User: Which surface of the target does this binder cover, and what chemistry does it meet there? The target is a DUF6088 family protein from Gammaproteobacteria: MSYFSSVLENTSVTVYELVERRIRRSRRYVFLRSDFNELGSPSQVGRSLLRLCKSGRLLKIGHGVYTKARFNRISNNVMPASPGGADAVFIAVLRRLNLSYELTGMTADYMQGKTSQVPAFMEVKLKKRLYRKLIIGKLLYNLNVAHKSK
The parent sequence to begin with is a 92-residue minibinder: MEFGYDDHYRLMDEFQNIDNEIEESTTDEEQKERLQNLIDQFRELIDRYDDLQDEYDENDEDEEIEQEMISTYRQLQEVLDEVKDLRDEIQQ

Co-folded model of the target and the binder:
């Protein structure tokens, strides 16, 4: 390889570098694969996201859904980096997928100040069914989503 | 592949829309049970496709994995066709 070819390669930006940079500089905590469509082939983007997951900088939380992550020295685990934890990540996913939602039950009561008892799990109602299984902080989300017309 | 790596997202959107149409249109318990069965099948196939995509990406676009993705995509299309048939029956 000639000197000029080597210099050009050293100044080019890989798909991984583009994906990593977009995530690192974003104020968002949740990303869809489609957020990176123009950066490379689908498989190149996929490999880049998996590499970030293996390094502990992302967590894959569902099909095509990722969240910023960091190592937590107390739990000795890679955890979502979002200040609001897994519940905030879940709501952000619903917003990113453009799924209208309503907080219900004990969650709604707590958020409205009707009770001081913190709910054991987030209760939410969706107008459209969520087809992606979401696991955030080892919790399986959307199991209680009702879409049936009864 | 005879379809794009991410073409299944179109199937997901279409299935979700038909699911919503059926939910708003029927009170027939047999039709509701058929819909739920199709929803469960579709979700399982999406989960499988997700796993296969990760394996495909990690294994240098392995041809055997690609064939499993194609097979899974075709199964997604079959389930989508079945839910379209159910919608057509309800709207008669």
């Amino acid at each position: 390889m000639s000197y000029f070819s080597s210099v050009l390669e050293n100044t080019s930006v890989t798909v991984y570098e583009l994906v990593e940079r977009r995530i690192r500089r974003s104020r968002r905590y949740v990303f869809l694969r489609s957020d990176f469509n123009e950066l490379g082939s689908p498989s190149q983007v996929g490999r880049s996201l998996l590499r970030l997951c293996k390094s502990g900088r992302l967590l894959k939380i569902g099909h095509g859904v990722y969240t910023k992550a960091r190592f937590n020295r107390i739990s000795n685990n890679v955890m979502p980096a979002s200040p609001g934890g897994a519940d905030a990540v879940f709501i952000a996913v619903l917003r990113r997928l453009n799924l209208s939602y309503e907080l219900t039950g004990m969650t709604a009561d707590y958020m409205q100040g009707k009770t001081s008892q913190v709910p054991a799990f987030m209760e939410v109602k969706l107008k459209k069914r969520l087809y992606r299984k979401l696991i955030i902080g080892k919790l399986l989300y959307n199991l209680n989503v009702a879409h049936k017309s009864k | 592949m005879e379809f794009g790596y991410d073409d299944h997202y179109r199937l997901m959107d279409e299935f979700q829309n038909i699911d919503n149409e059926i939910e708003e249109s029927t009170t027939d318990e047999e039709q509701k049970e058929r819909l739920q069965n199709l929803i469960d099948q579709f979700r399982e196939l999406i989960d499988r496709y997700d796993d296969l995509q990760d394996e495909y990406d990690e294994n240098d676009e392995d041809e055997e994995i690609e064939q499993e993705m194609i097979s899974t995509y075709r199964q997604l299309q079959e389930v989508l066709d079945e839910v379209k048939d159910l919608r057509d029956e309800i709207q008669q």

Reply: It covers a strongly basic surface. On the target, R33, R47, K54, K60, K128, R129 and R132 supply positive charge, while H63, Y131 and H147 offer rings to pack against. The binder answers with two helices rich in acids. D19 and E23 on helix 1 pair with R129; on helix 2, D50 and D54 pair with K60, D57 with R33, and E58 with K54. Everything here, structures and binding effects alike, is predicted by computation; nothing has been measured.

User: Take the mutant D19→E + E23→R. What happens?

Reply: Both old residues sit on helix 1 and form salt bridges with target R129. D19 also hydrogen-bonds to and packs against Y131, and E23 rests on H147. Computed binding goes down, by a large margin, so the parent sequence stays. E19 keeps the R129 salt bridge but loses Y131, while R23 places a positive charge near R129. Like charges repel, which probably hurts, though the pair doesn't show which edit matters more.

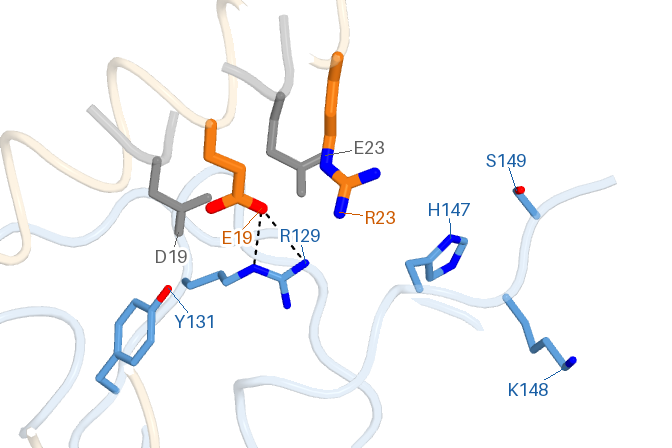
Close-up of D19→E and E23→R, with the old side chains in gray, the new ones in orange and target residues including R129, Y131 and H147 in blue. Each close-up shows one of several predicted models, with close polar atoms joined by dashes; some don't hold up in repeat predictions, and the text doesn't count them.

User: What about Q16→L + R43→L?

Reply: Q16, on helix 1, packs against target K128 and Y131, and its side chain hydrogen-bonds to the backbone of R129. R43, on helix 2, lies against R129 and Y131 and hydrogen-bonds to the backbone of L130. This mutant comes out far behind in the prediction and is dropped. The model no longer places either leucine reliably on the target, so there are no new contacts to read. A likely reason is that leucine cannot replace the hydrogen bonds of either residue, but the two losses can't be separated.

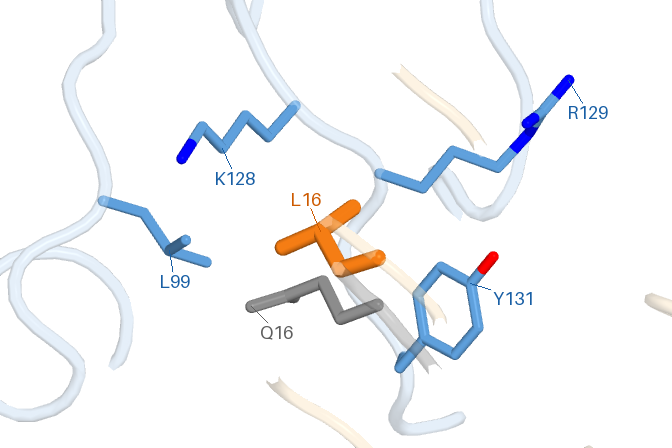
Close-up of Q16→L near target residues K128, R129 and Y131.

User: Next, Q36→E + E58→I on the same parent sequence?

Reply: Both positions are on helix 2. Q36 only grazes target R129; E58 packs on L50 and forms a salt bridge with K54. The mutant is expected to reduce affinity, and the parent sequence is kept. E36 does gain a salt bridge with R129, and I58 still packs on L50, but the charge pair with K54 is gone. Losing that pair may outweigh the one gained, though hydrogen bonds from D57 and E61 to target S43 also disappear.

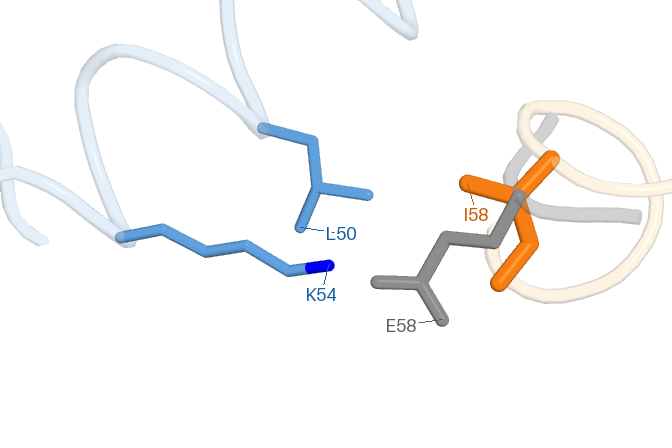
Close-up of E58→I near target residues L50 and K54.

User: And N17→W + Q36→N?

Reply: N17, on helix 1, makes slight contact with target K128, and Q36 again just reaches R129. The modelled interface deteriorates badly, so neither edit is kept. W17 and N36 both lack a lasting contact with the target, and E61 loses its hydrogen bond to S43. Those are small losses for so large a drop; the contacts don't really explain it.

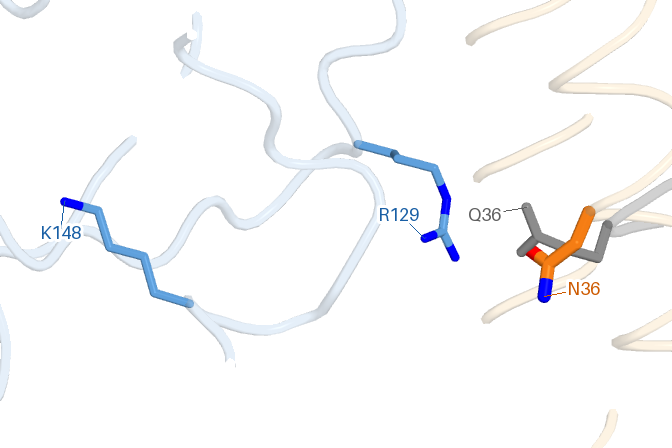
Close-up of Q36→N near target residues R129 and K148.

User: How does M12→I + E55→K do?

Reply: M12 packs on target R132 from helix 1. E55, on helix 2, has no steady contact with the target. Here computed binding goes up clearly, and both edits are carried forward into a new parent sequence. Yet I12 makes only marginal contact with H63 and Y131, and K55 still touches nothing steadily. The gains lie elsewhere: D6 hydrogen-bonds to N37, N17 to K128, and N20 now packs on K128. Some helix 2 contacts are lost, including the hydrogen bonds from D57 and E61 to S43. The direct contacts of the two edits don't account for the improvement, and neither can be credited alone.

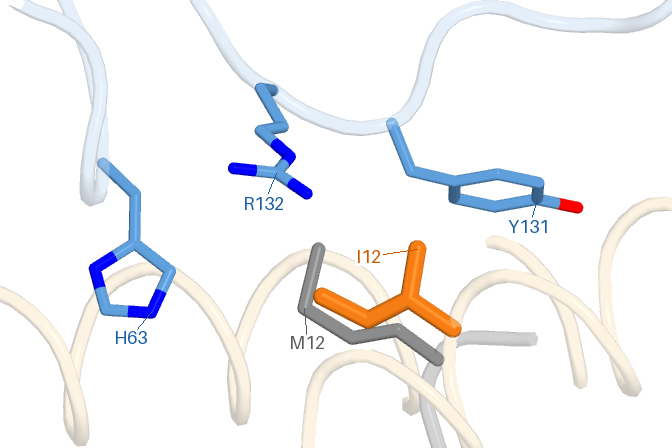
Close-up of M12→I near target residues H63, Y131 and R132.

User: On that new parent sequence, what does H8→E + N20→Y do?

Reply: Both are helix 1 positions. H8 hydrogen-bonds to target H63 and packs on it; N20 packs on K128. The mutant comes out clearly ahead in the prediction, so E8 and Y20 join I12 and K55 in the parent sequence. E8 retains both kinds of contact with H63, while Y20 spreads over K127 as well as K128. The larger aromatic ring probably covers more of the lysine side chains, but the edits came together and the credit stays shared.

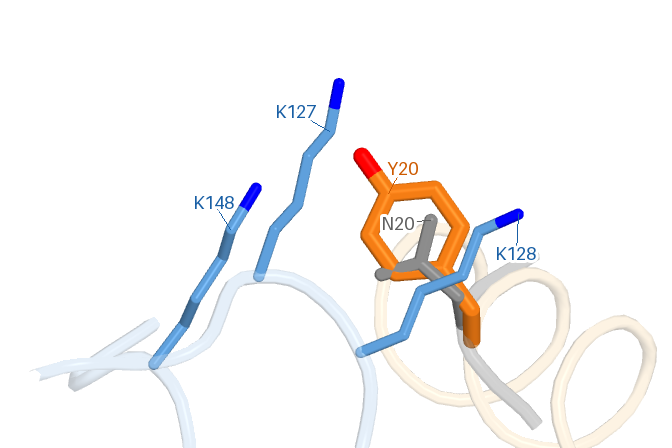
Close-up of N20→Y near target residues K127, K128 and K148.

User: Now E23→R + I39→A. Position 23 gets arginine again, this time with D19 intact.

Reply: In this parent sequence E23 has a salt bridge with target R129 and also hydrogen-bonds to and packs on H147. I39, on helix 2, packs on R129 and Y131. Computed binding is essentially unchanged, and the parent sequence stays. R23 sits near the like charge of R129, but its side chain hydrogen-bonds to the backbone of K127. A39 keeps Y131 and loses R129. Q36 gains hydrogen bonds to R129 and to the backbone of H147, as Q16 gives up some of its own contacts. Gains and losses plausibly cancel.

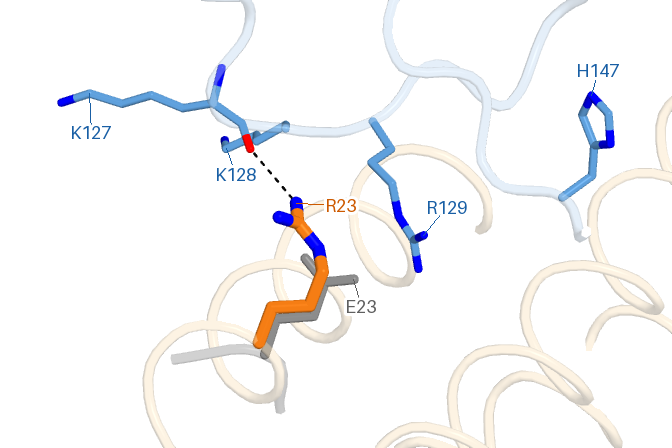
Close-up of E23→R near target residues K127, K128, R129 and H147.

User: What if position 23 becomes aromatic: E2→L + E23→Y?

Reply: E2, in the N-terminal loop, barely meets target P42, and E23 has the R129 and H147 contacts just described. The prediction is a near tie, so neither edit is adopted. L2 has no steady contact, and Y23 only brushes R129, A146 and K148. Losing the salt bridge costs little here, perhaps because D19 still pairs with R129.

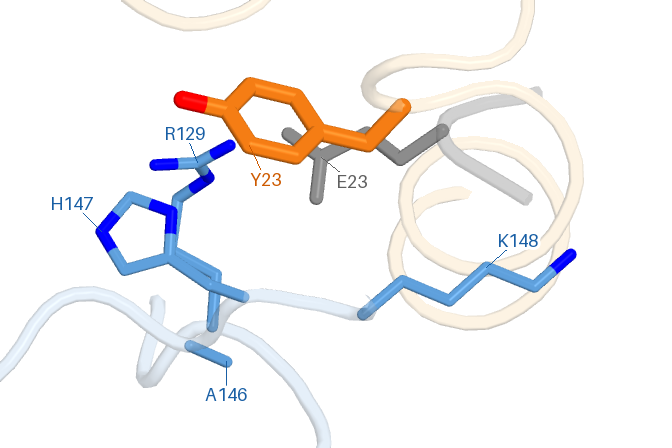
Close-up of E23→Y near target residues R129, A146, H147 and K148.

User: And F3→M + E8→D?

Reply: F3, in the loop, lightly touches target P42; E8 hydrogen-bonds to H63 and packs on it. Affinity is expected to hold steady, and the parent sequence is retained. M3 finds no steady contact. D8 keeps the hydrogen bond but not the packing, as might be expected of a shorter acid.

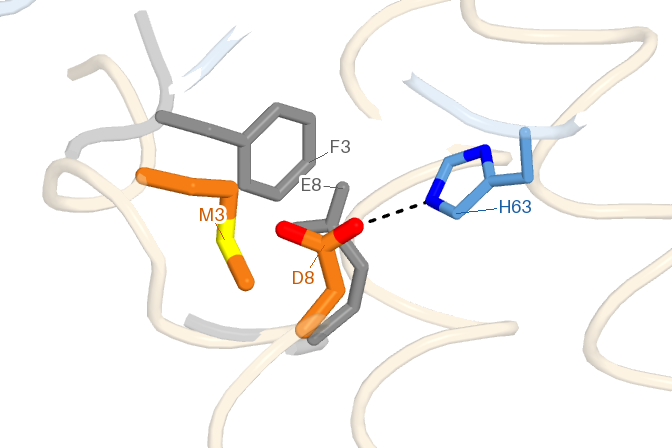
Close-up of E8→D and F3→M, with target residue H63.

User: Y5 looks busy. What does Y5→P + D13→E do?

Reply: It is busy: from the loop, the Y5 side chain hydrogen-bonds to the backbone of target N37 and G40, and the residue packs on N37, S41 and P42. D13, on helix 1, has no steady contact. Even so, the modelled interface neither improves nor deteriorates appreciably, and the parent sequence stands. P5 just grazes N37, E13 touches nothing steadily, and Q16 no longer packs on K128. Proline cannot replace the tyrosine's side-chain hydrogen bonds, so those contacts appear to add little to the prediction.

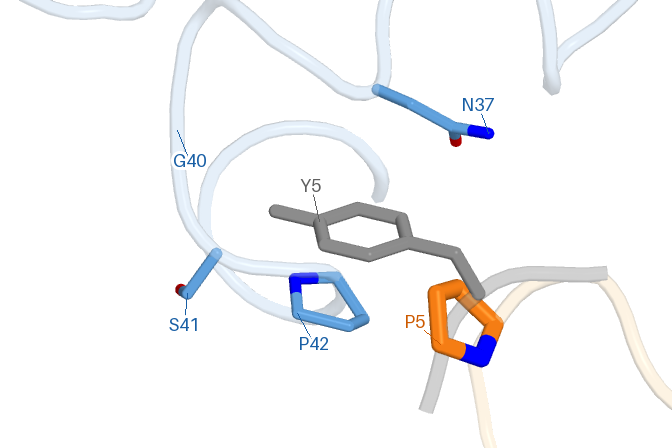
Close-up of Y5→P near target residues N37, G40, S41 and P42.

User: Does the hydroxyl on Y20 matter? Try F3→L + Y20→F.

Reply: F3 again has its faint contact with target P42, and Y20 packs on K127 and K128. The result is level with the parent sequence, which is kept. L3 has no steady contact, while F20 packs on the same two lysines. That suggests the ring matters more than the hydroxyl.

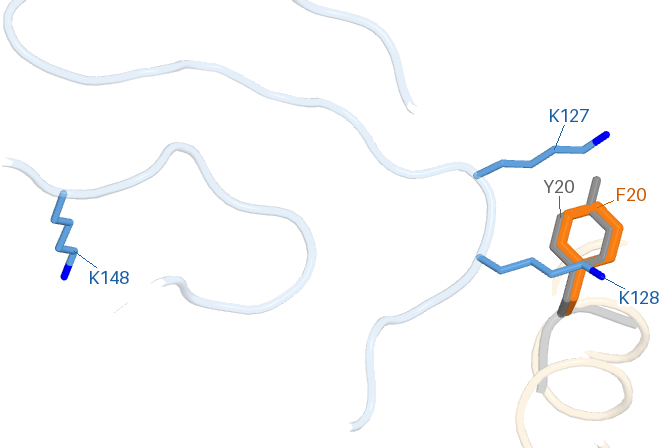
Close-up of Y20→F near target residues K127, K128 and K148.

User: Then K32→E + F42→M, both on helix 2?

Reply: K32 comes only just within reach of target K150, and F42 packs on Y131. There is no real shift in computed binding, so the edits are not taken up. E32 makes no steady contact. M42 still packs on Y131, and I46 joins it there. A flexible, nonpolar methionine seems able to stand in for the ring.

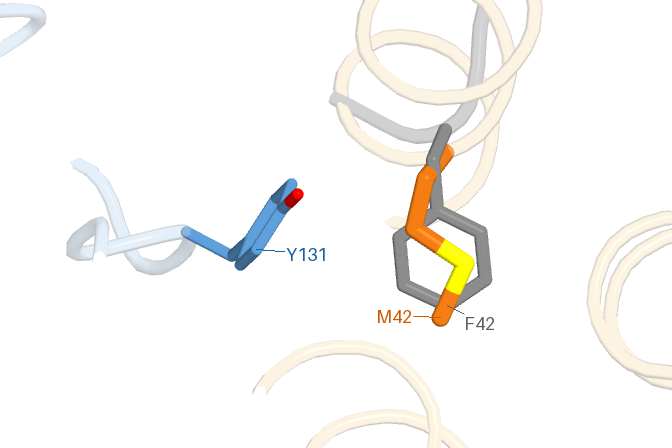
Close-up of F42→M near target residue Y131.

User: And F3→E + K32→L?

Reply: The old residues make the same faint contacts, F3 with target P42 and K32 with K150. This mutant is predicted to bind about as well as the parent sequence, which remains in place. Neither E3 nor L32 holds a steady contact. D19 gains packing on R129 as R43 loses it. With so little touching at either position, there is little to gain or lose.

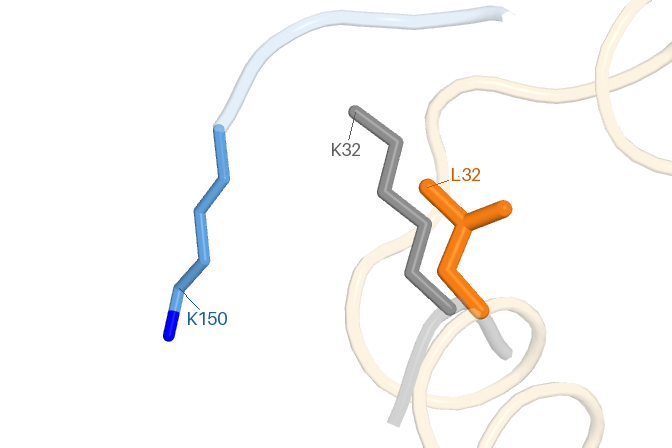
Close-up of K32→L near target residue K150.

User: Back to position 5, with Y5→I + E24→D?

Reply: Y5 has the contacts with target N37, G40, S41 and P42 described earlier; E24, on helix 1, has none that last. Once more the prediction barely moves, and the parent sequence is unchanged. I5 and D24 both lack steady contact. As with proline, isoleucine's side chain cannot hydrogen-bond, and the prediction tolerates the loss.

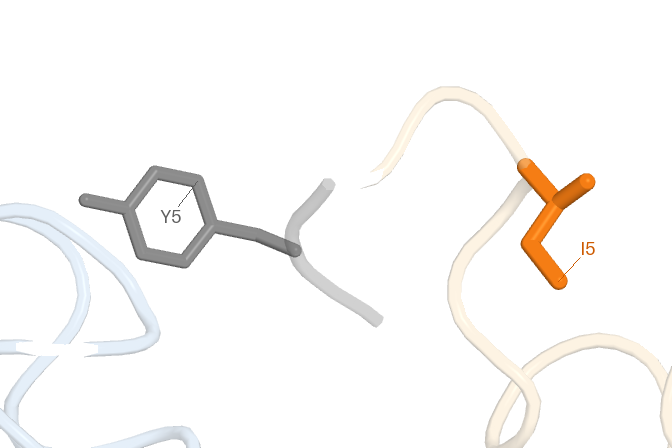
Close-up of Y5→I, with the old binder laid onto the new pose and no target residue near enough to be drawn.

User: Finally, F42→M + D50→G?

Reply: F42 packs on target Y131. D50, on helix 2, forms a salt bridge with K60 and also hydrogen-bonds to and packs on H63. The mutant is expected to reduce affinity severely, and it is rejected. M42 still packs on Y131, but G50 hardly meets K60 or H63. Since F42→M was neutral beside K32→E, suspicion falls on D50→G: glycine has no side chain to carry the charge.

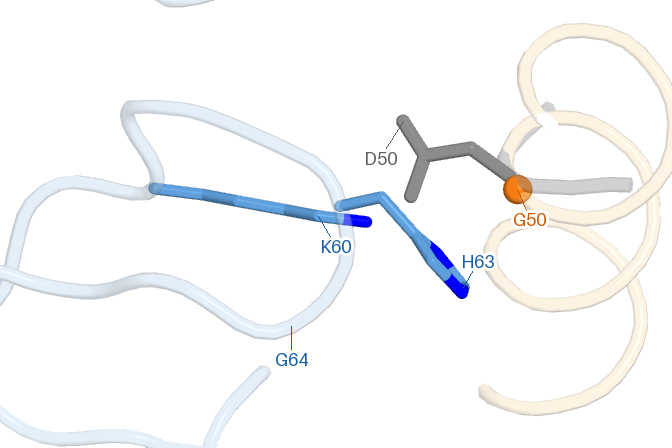
Close-up of D50→G near target residues K60, H63 and G64.

User: So which sequence is the overall best, and what does this target want from a binder?

Reply: The best is the parent sequence carrying M12→I, E55→K, H8→E and N20→Y, predicted to bind far better than the starting design: MEFGYDDEYRLIDEFQNIDYEIEESTTDEEQKERLQNLIDQFRELIDRYDDLQDKYDENDEDEEIEQEMISTYRQLQEVLDEVKDLRDEIQQ

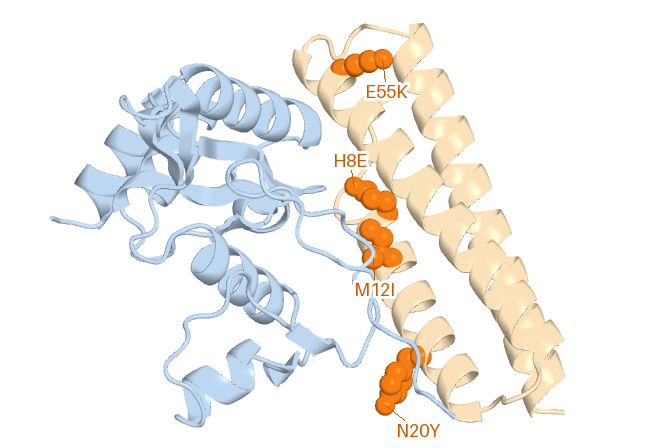
The whole final complex, with the target in pale blue, the binder in pale orange and the side chains that differ from the start as orange spheres.

The predictions favor acids facing the target's basic residues. D50, opposite K60 and H63, has the strongest case. D19 and E58, which pair with R129 and K54, are also worth keeping, though their edits were never tested alone. At position 8, glutamate and aspartate score alike, and both reach H63. Position 20 favors an aromatic ring over K127 and K128, with or without a hydroxyl. Position 42 needs a nonpolar side chain against Y131; phenylalanine and methionine both serve.

Q16 and R43 are best left polar, since replacing both with leucine is predicted to be very damaging. Tryptophan at 17 and asparagine at 36 are a pair to avoid, for reasons the contacts leave open. Positions 3, 5, 23 and 32 look tolerant in the later parent sequence, so they are freer to vary, even where the model shows many contacts.